Biochemist: How does a binder grip an exposed strand edge and helices that mix greasy side chains with acidic ones? That is the problem posed by this bacterial RelE/ParE family toxin, from a type II toxin-antitoxin system.

The target is: MEVRVTKRAQAHIDRAALWWDENRPLAPEAFDEELAEAFSLLSAEPGIGAPVLNVHARGVRRVHLARVHYYLYYRVRGSRVEVLALWHTSRGIGPFL

The starting 63-residue minibinder is: SFFFRIIKILPAAEKLLRKKGEALKGKSFKIVFPASDDDDDSFYTLDFSFDKDGKLFTKFSFR

Here is the predicted structure of the unmutated complex.
Amino acid sequence: MEVRVTKRAQAHIDRAALWWDENRPLAPEAFDEELAEAFSLLSAEPGIGAPVLNVHARGVRRVHLARVHYYLYYRVRGSRVEVLALWHTSRGIGPFL
Amino acid sequence: SFFFRIIKILPAAEKLLRKKGEALKGKSFKIVFPASDDDDDSFYTLDFSFDKDGKLFTKFSFR
Repeated sequence: MEVRVTKRAQAHIDRAALWWDENRPLAPEAFDEELAEAFSLLSAEPGIGAPVLNVHARGVRRVHLARVHYYLYYRVRGSRVEVLALWHTSRGIGPFL
Repeated sequence: SFFFRIIKILPAAEKLLRKKGEALKGKSFKIVFPASDDDDDSFYTLDFSFDKDGKLFTKFSFR
């Protein structure tokens, strides 16, 4: 299944990656590894994520990038997975979707 | 600071996916990233394909 990253999600990823590189130098590969694993999982098993019900968009799910403390938000649209957001687990307000 | 994160994600994905060749034999998928904030028609694509024997082939392209 094709996985497509939205502009908003790409901006979230870039910001999180920069933070990780600057603030977690003892685990320099963890962010990229977790993100790569999430993308491969979604391409093979897009139904694996937990439903997200408190957002405006329908059909939103998320997976937990546990080593790096992020949720990756996505939805299935036809034959594609759209990656909508990357969001730190400690934030009190989730992404506006 | 001016590196696309995609360039770092590709080798991480290759390392992980190479271990999954038996389960993913004959399958293919792609990951599509926007190339620019200002241009809705430009994309980077990572293509992954596994042959019948589970050998991984990867391609990075710009459209």

Structural biologist: Every structure and outcome here is computed rather than measured. The binder's first strand pairs with target Val3 and Val5, while its helix lies against the target's helices.

Biochemist: With lysine in place of binder Leu16 and alanine in place of Leu17, does it outperform the start?

Structural biologist: No, it is predicted to underperform badly. Lys16 adds a salt bridge to target Glu37, but binder Ile31 and Phe33 lose contact with target Val3 and Phe39, respectively. An exposed charge pair may not repay that lost packing.

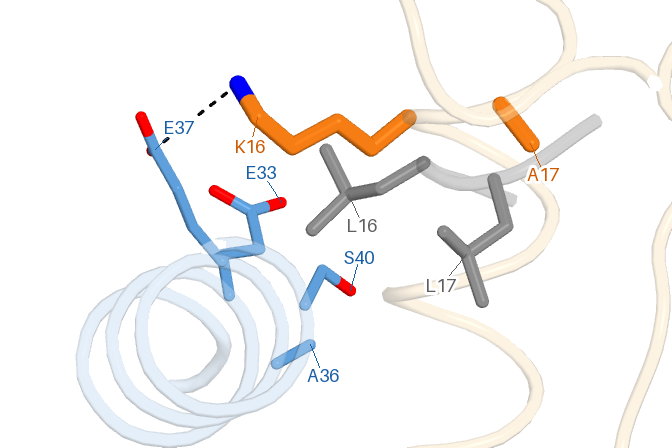
Lysine and alanine in place of Leu16 and Leu17, with old side chains gray, new ones orange, and target Glu33, Ala36, Glu37 and Ser40 blue. In every panel, a dashed line is a polar contact in that particular model; the text goes by what most predictions agree on, which may be fewer bonds.

Biochemist: Do leucine in place of Ala13 and lysine in place of Leu24 weaken binding?

Structural biologist: No, they strengthen predicted binding, and both carry forward. Leu13 settles against target Ala36, which alanine only grazed. Position 24 makes no lasting contact, so better filling at 13 is plausible, though not isolated.

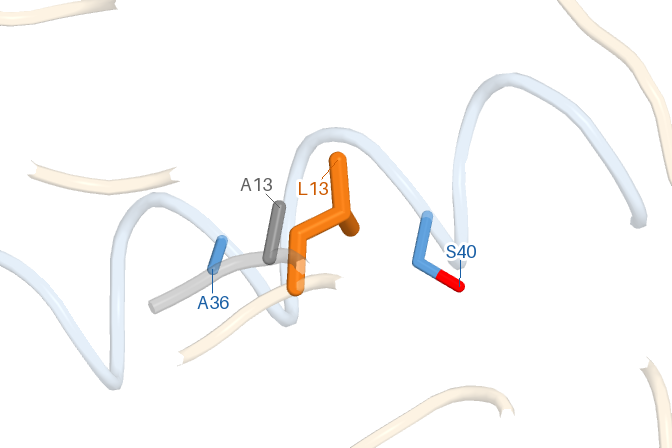
Leucine in place of Ala13, near target Ala36 and Ser40.

Biochemist: Do phenylalanine in place of Pro34 and asparagine in place of Asp41 favor or disfavor binding?

Structural biologist: They favor it in the model, and both join the running best. Phe34 keeps proline's contacts with target Thr6 and Lys7 and its backbone hydrogen bond to Gln10, while Asn41 stays off the interface. The contacts don't explain the gain.

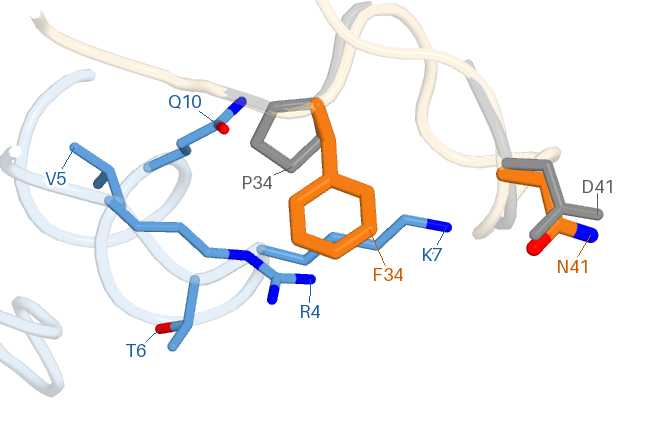
Phenylalanine and asparagine in place of Pro34 and Asp41, with target Thr6, Lys7 and Gln10.

Biochemist: Is the variant with leucine in place of both Phe2 and Phe34 worse than the running best?

Structural biologist: Yes, it is predicted to be far worse. Leu2 loses target Val5 and Asp14, and Leu34 loses target Lys7. Leucine seems to cover less surface than either ring.

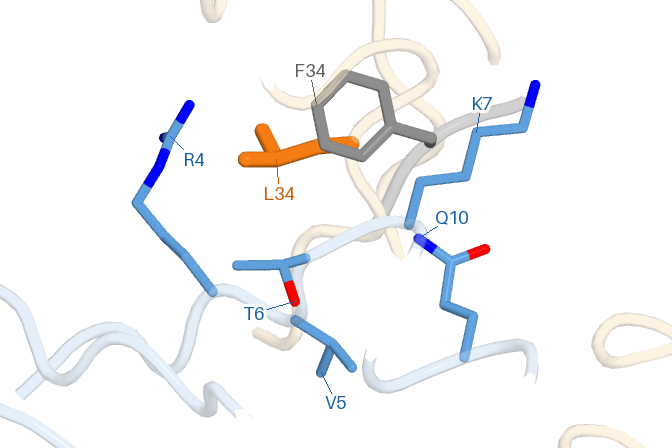
Leucine in place of Phe34, near target Val5, Thr6, Lys7 and Gln10.

Biochemist: Do isoleucine in place of Leu13 and tryptophan in place of Asp39 make a better binder?

Structural biologist: No, a much worse one, by prediction. Ile13 reaches target Phe39, but binder Ile9 loses it, and Trp39 only skims target Lys7. Isoleucine's branching may disturb the helix, or the exposed tryptophan may be costly.

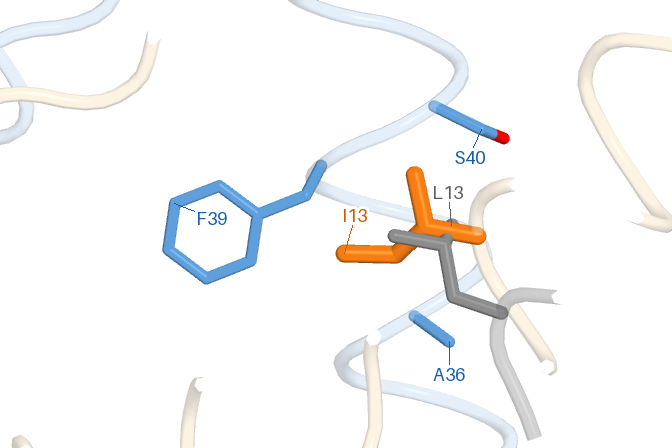
Isoleucine in place of Leu13, near target Ala36, Phe39 and Ser40.

Biochemist: Briefly, isoleucine in place of Leu16 and histidine in place of Asp39?

Structural biologist: Little predicted effect, so the running best stands. Ile16 keeps target Glu37 and adds Ala36, while His39, like aspartate, hardly meets target Lys7. A similar aliphatic side chain seems tolerated at 16.

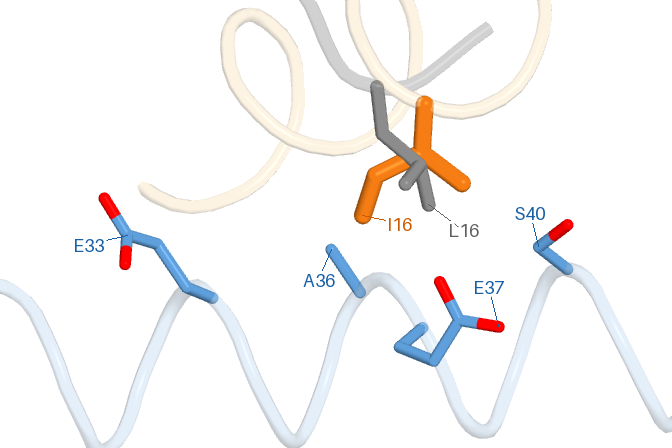
Isoleucine in place of Leu16, near target Ala36 and Glu37.

Biochemist: Does lysine in place of Phe2, with threonine in place of Phe29, outperform the running best?

Structural biologist: No, it falls far behind in the model. Phe2 covers target Val5, Gln10, Ile13 and Asp14, whereas lysine merely brushes Asp14. Thr29 nearly lets go of target Ser43. Both losses of packing probably matter.

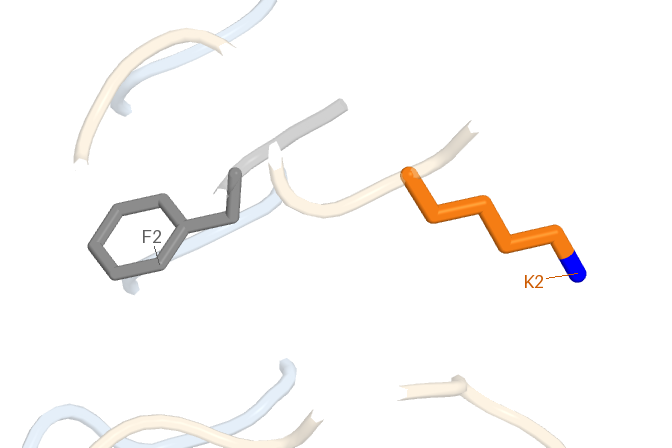
Lysine in place of Phe2, with the old binder laid onto the new pose.

Biochemist: Do leucine in place of Phe2 and glutamine in place of Phe43 weaken binding?

Structural biologist: Yes, predicted binding drops sharply. Gln43 gains a hydrogen bond to target Arg4, but Leu2 no longer rests against target Ile13 and Asp14, again suggesting that the ring's breadth matters.

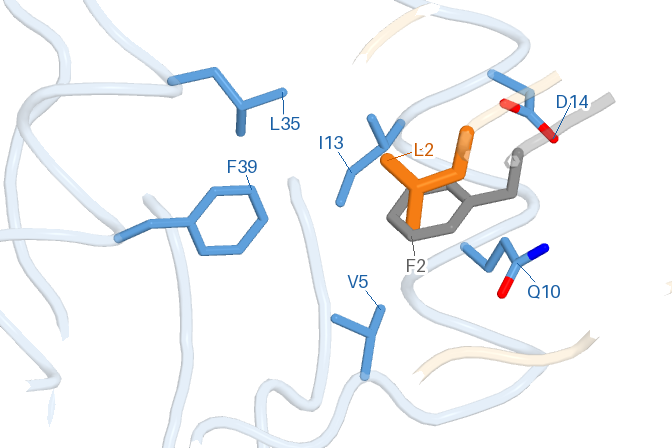
Leucine in place of Phe2, near target Val5, Gln10, Ile13 and Asp14.

Biochemist: Do glutamate in place of Ala23 and serine in place of Thr58 favor or disfavor binding?

Structural biologist: They are predicted to favor it, and both are kept. Neither position steadily touches the target, so the effect is presumably indirect. Binder Lys30 gains a backbone hydrogen bond with target Met1, and Ile31 regains target Val3, although Phe2 loses target Val5 and its hydrogen bond to Asp14.

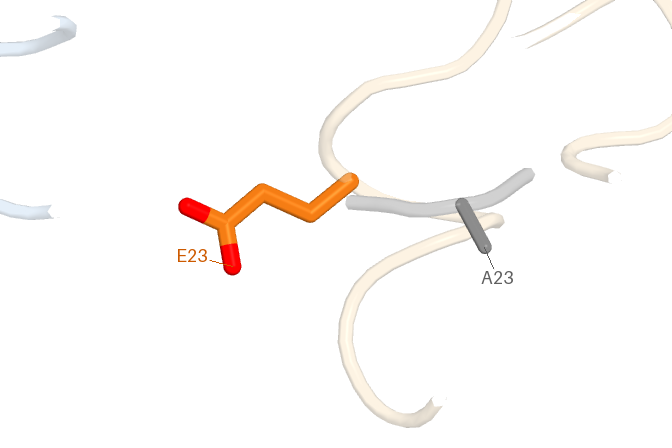
Glutamate in place of Ala23, with the old binder laid onto the new pose.

Biochemist: Is glutamine in place of Phe29, with methionine in place of Asp39, worse than the running best?

Structural biologist: Yes, far worse as modelled. Gln29 adds a hydrogen bond to target Ser43, but Met39 leaves target Lys7, and the pairing with target Met1 disappears. A polar bond may be a poor substitute for the nonpolar ring.

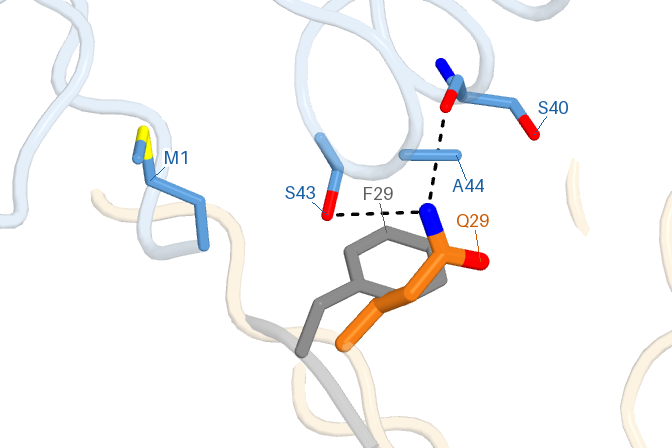
Glutamine in place of Phe29, near target Met1 and Ser43.

Biochemist: Do valine in place of Phe2 and glutamine in place of Asp39 make a better binder?

Structural biologist: No, the prediction is much worse. Val2 keeps target Gln10 but loses Ile13 and Asp14, probably because it is too short. Gln39 finds no stable partner.

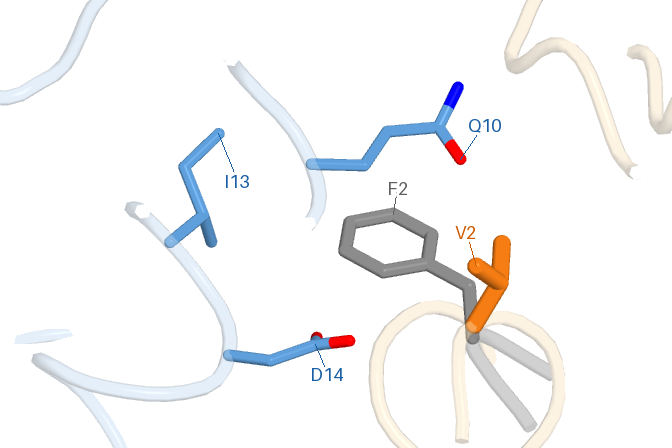
Valine in place of Phe2, near target Gln10, Ile13 and Asp14.

Biochemist: Briefly, lysine in place of Arg18 and proline in place of Phe34?

Structural biologist: This step impairs predicted binding. Position 18 stays off the interface, and Pro34 trades packing against target Thr6 for Val5 and Gln10. The result supports phenylalanine at 34, though the contacts don't show why.

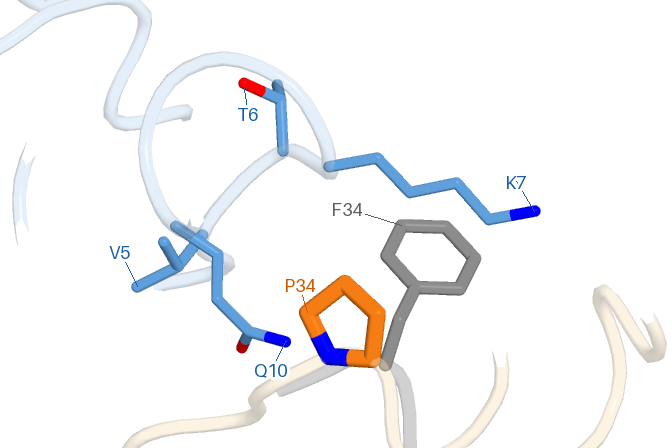
Proline in place of Phe34, near target Val5, Thr6, Lys7 and Gln10.

Biochemist: Does tyrosine in place of Arg5, with asparagine in place of Phe33, outperform the running best?

Structural biologist: No, it is expected to bind far less well. Tyr5 gains target Phe31 and Leu35 but reduces the salt bridge with target Asp32 to a hydrogen bond. Asn33 loses target Gln10 and Phe39. Lost charge, lost hydrophobic burial or both could be responsible.

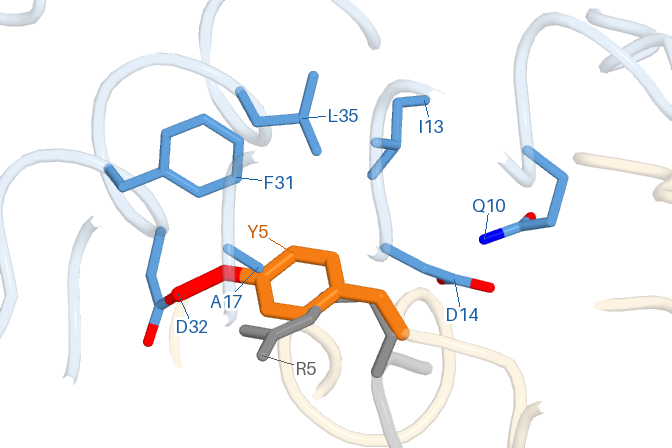
Tyrosine in place of Arg5, near target Phe31, Asp32 and Leu35.

Biochemist: Do asparagine in place of Lys8 and tyrosine in place of Phe29 weaken binding?

Structural biologist: Yes, greatly, in the model. Asn8 still grazes target Asp32, and Tyr29 still meets target Ser43, so local contacts explain little. Elsewhere, the binder's strand loses its bond to target Met1 and its packing against Val3.

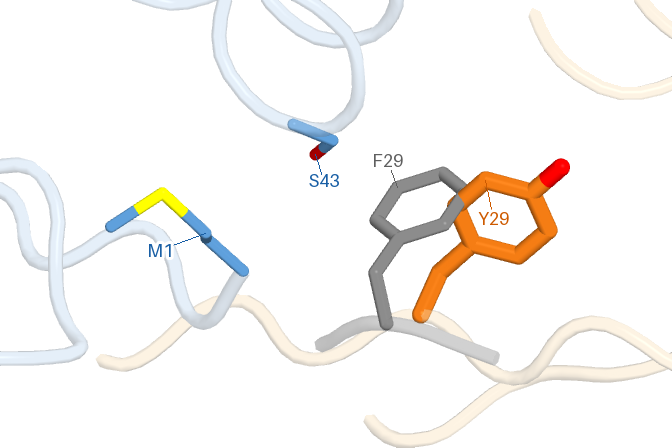
Tyrosine in place of Phe29, near target Met1 and Ser43.

Biochemist: Do arginine in place of Leu16 and tyrosine in place of Leu17 favor or disfavor binding?

Structural biologist: They disfavor predicted binding. Arg16 forms a salt bridge with target Glu37, and Tyr17 a hydrogen bond with target Ser43, but binder Ile9 loses target Leu35 and the pairing with target Met1 goes. The new polar bonds may not repay the cost of shedding water.

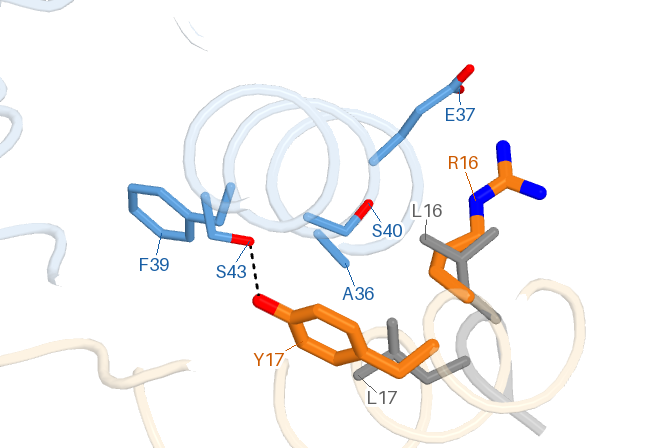
Arginine and tyrosine in place of Leu16 and Leu17, near target Glu37, Ser40 and Ser43.

Biochemist: Is phenylalanine in place of Leu16, with leucine in place of Phe33, worse than the running best?

Structural biologist: Yes, it is computed to be far worse. Phe16 adds target Ser40, but Leu33 retains only target Val5, losing Gln10 and Phe39 as asparagine does. Hydrophobicity without reach seems insufficient there.

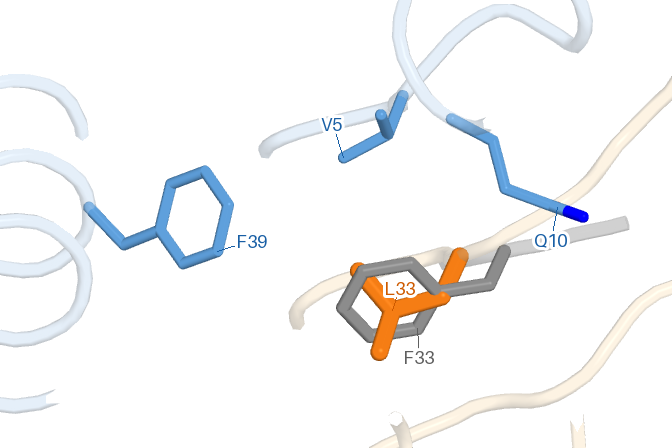
Leucine in place of Phe33, near target Val5, Gln10 and Phe39.

Biochemist: Which design is best overall?

Structural biologist: The one carrying Leu13, Glu23, Lys24, Phe34, Asn41 and Ser58. It is predicted to bind far better than the start, with a confidently modelled interface.

Its sequence is: SFFFRIIKILPALEKLLRKKGEEKKGKSFKIVFFASDDDDNSFYTLDFSFDKDGKLFSKFSFR

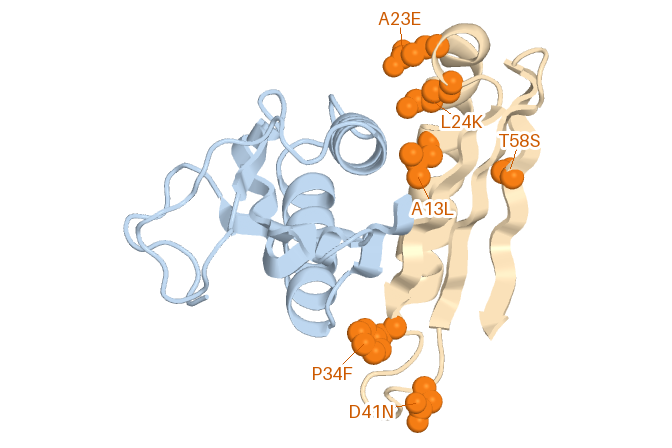
The final complex, with the target pale blue, the binder pale orange and side chains that differ from the start as orange spheres.

Biochemist: So what does this target want?

Structural biologist: The predictions favor a strand whose Lys30 and Val32 pair with the backbone of target Met1, Val3 and Val5, with phenylalanines at binder positions 2, 29, 33 and 34. Binder Ile9 and Ile31 cover target Phe39, Leu13 fits against target Ala36, and an aliphatic side chain suits position 16. Binder Arg5 and Asp40 complement the charges of target Asp32 and Lys7.

They argue against making those phenylalanines smaller or more polar, or trading packing for exposed polar bonds. Because every step pairs edits, each preference at a single position remains an inference.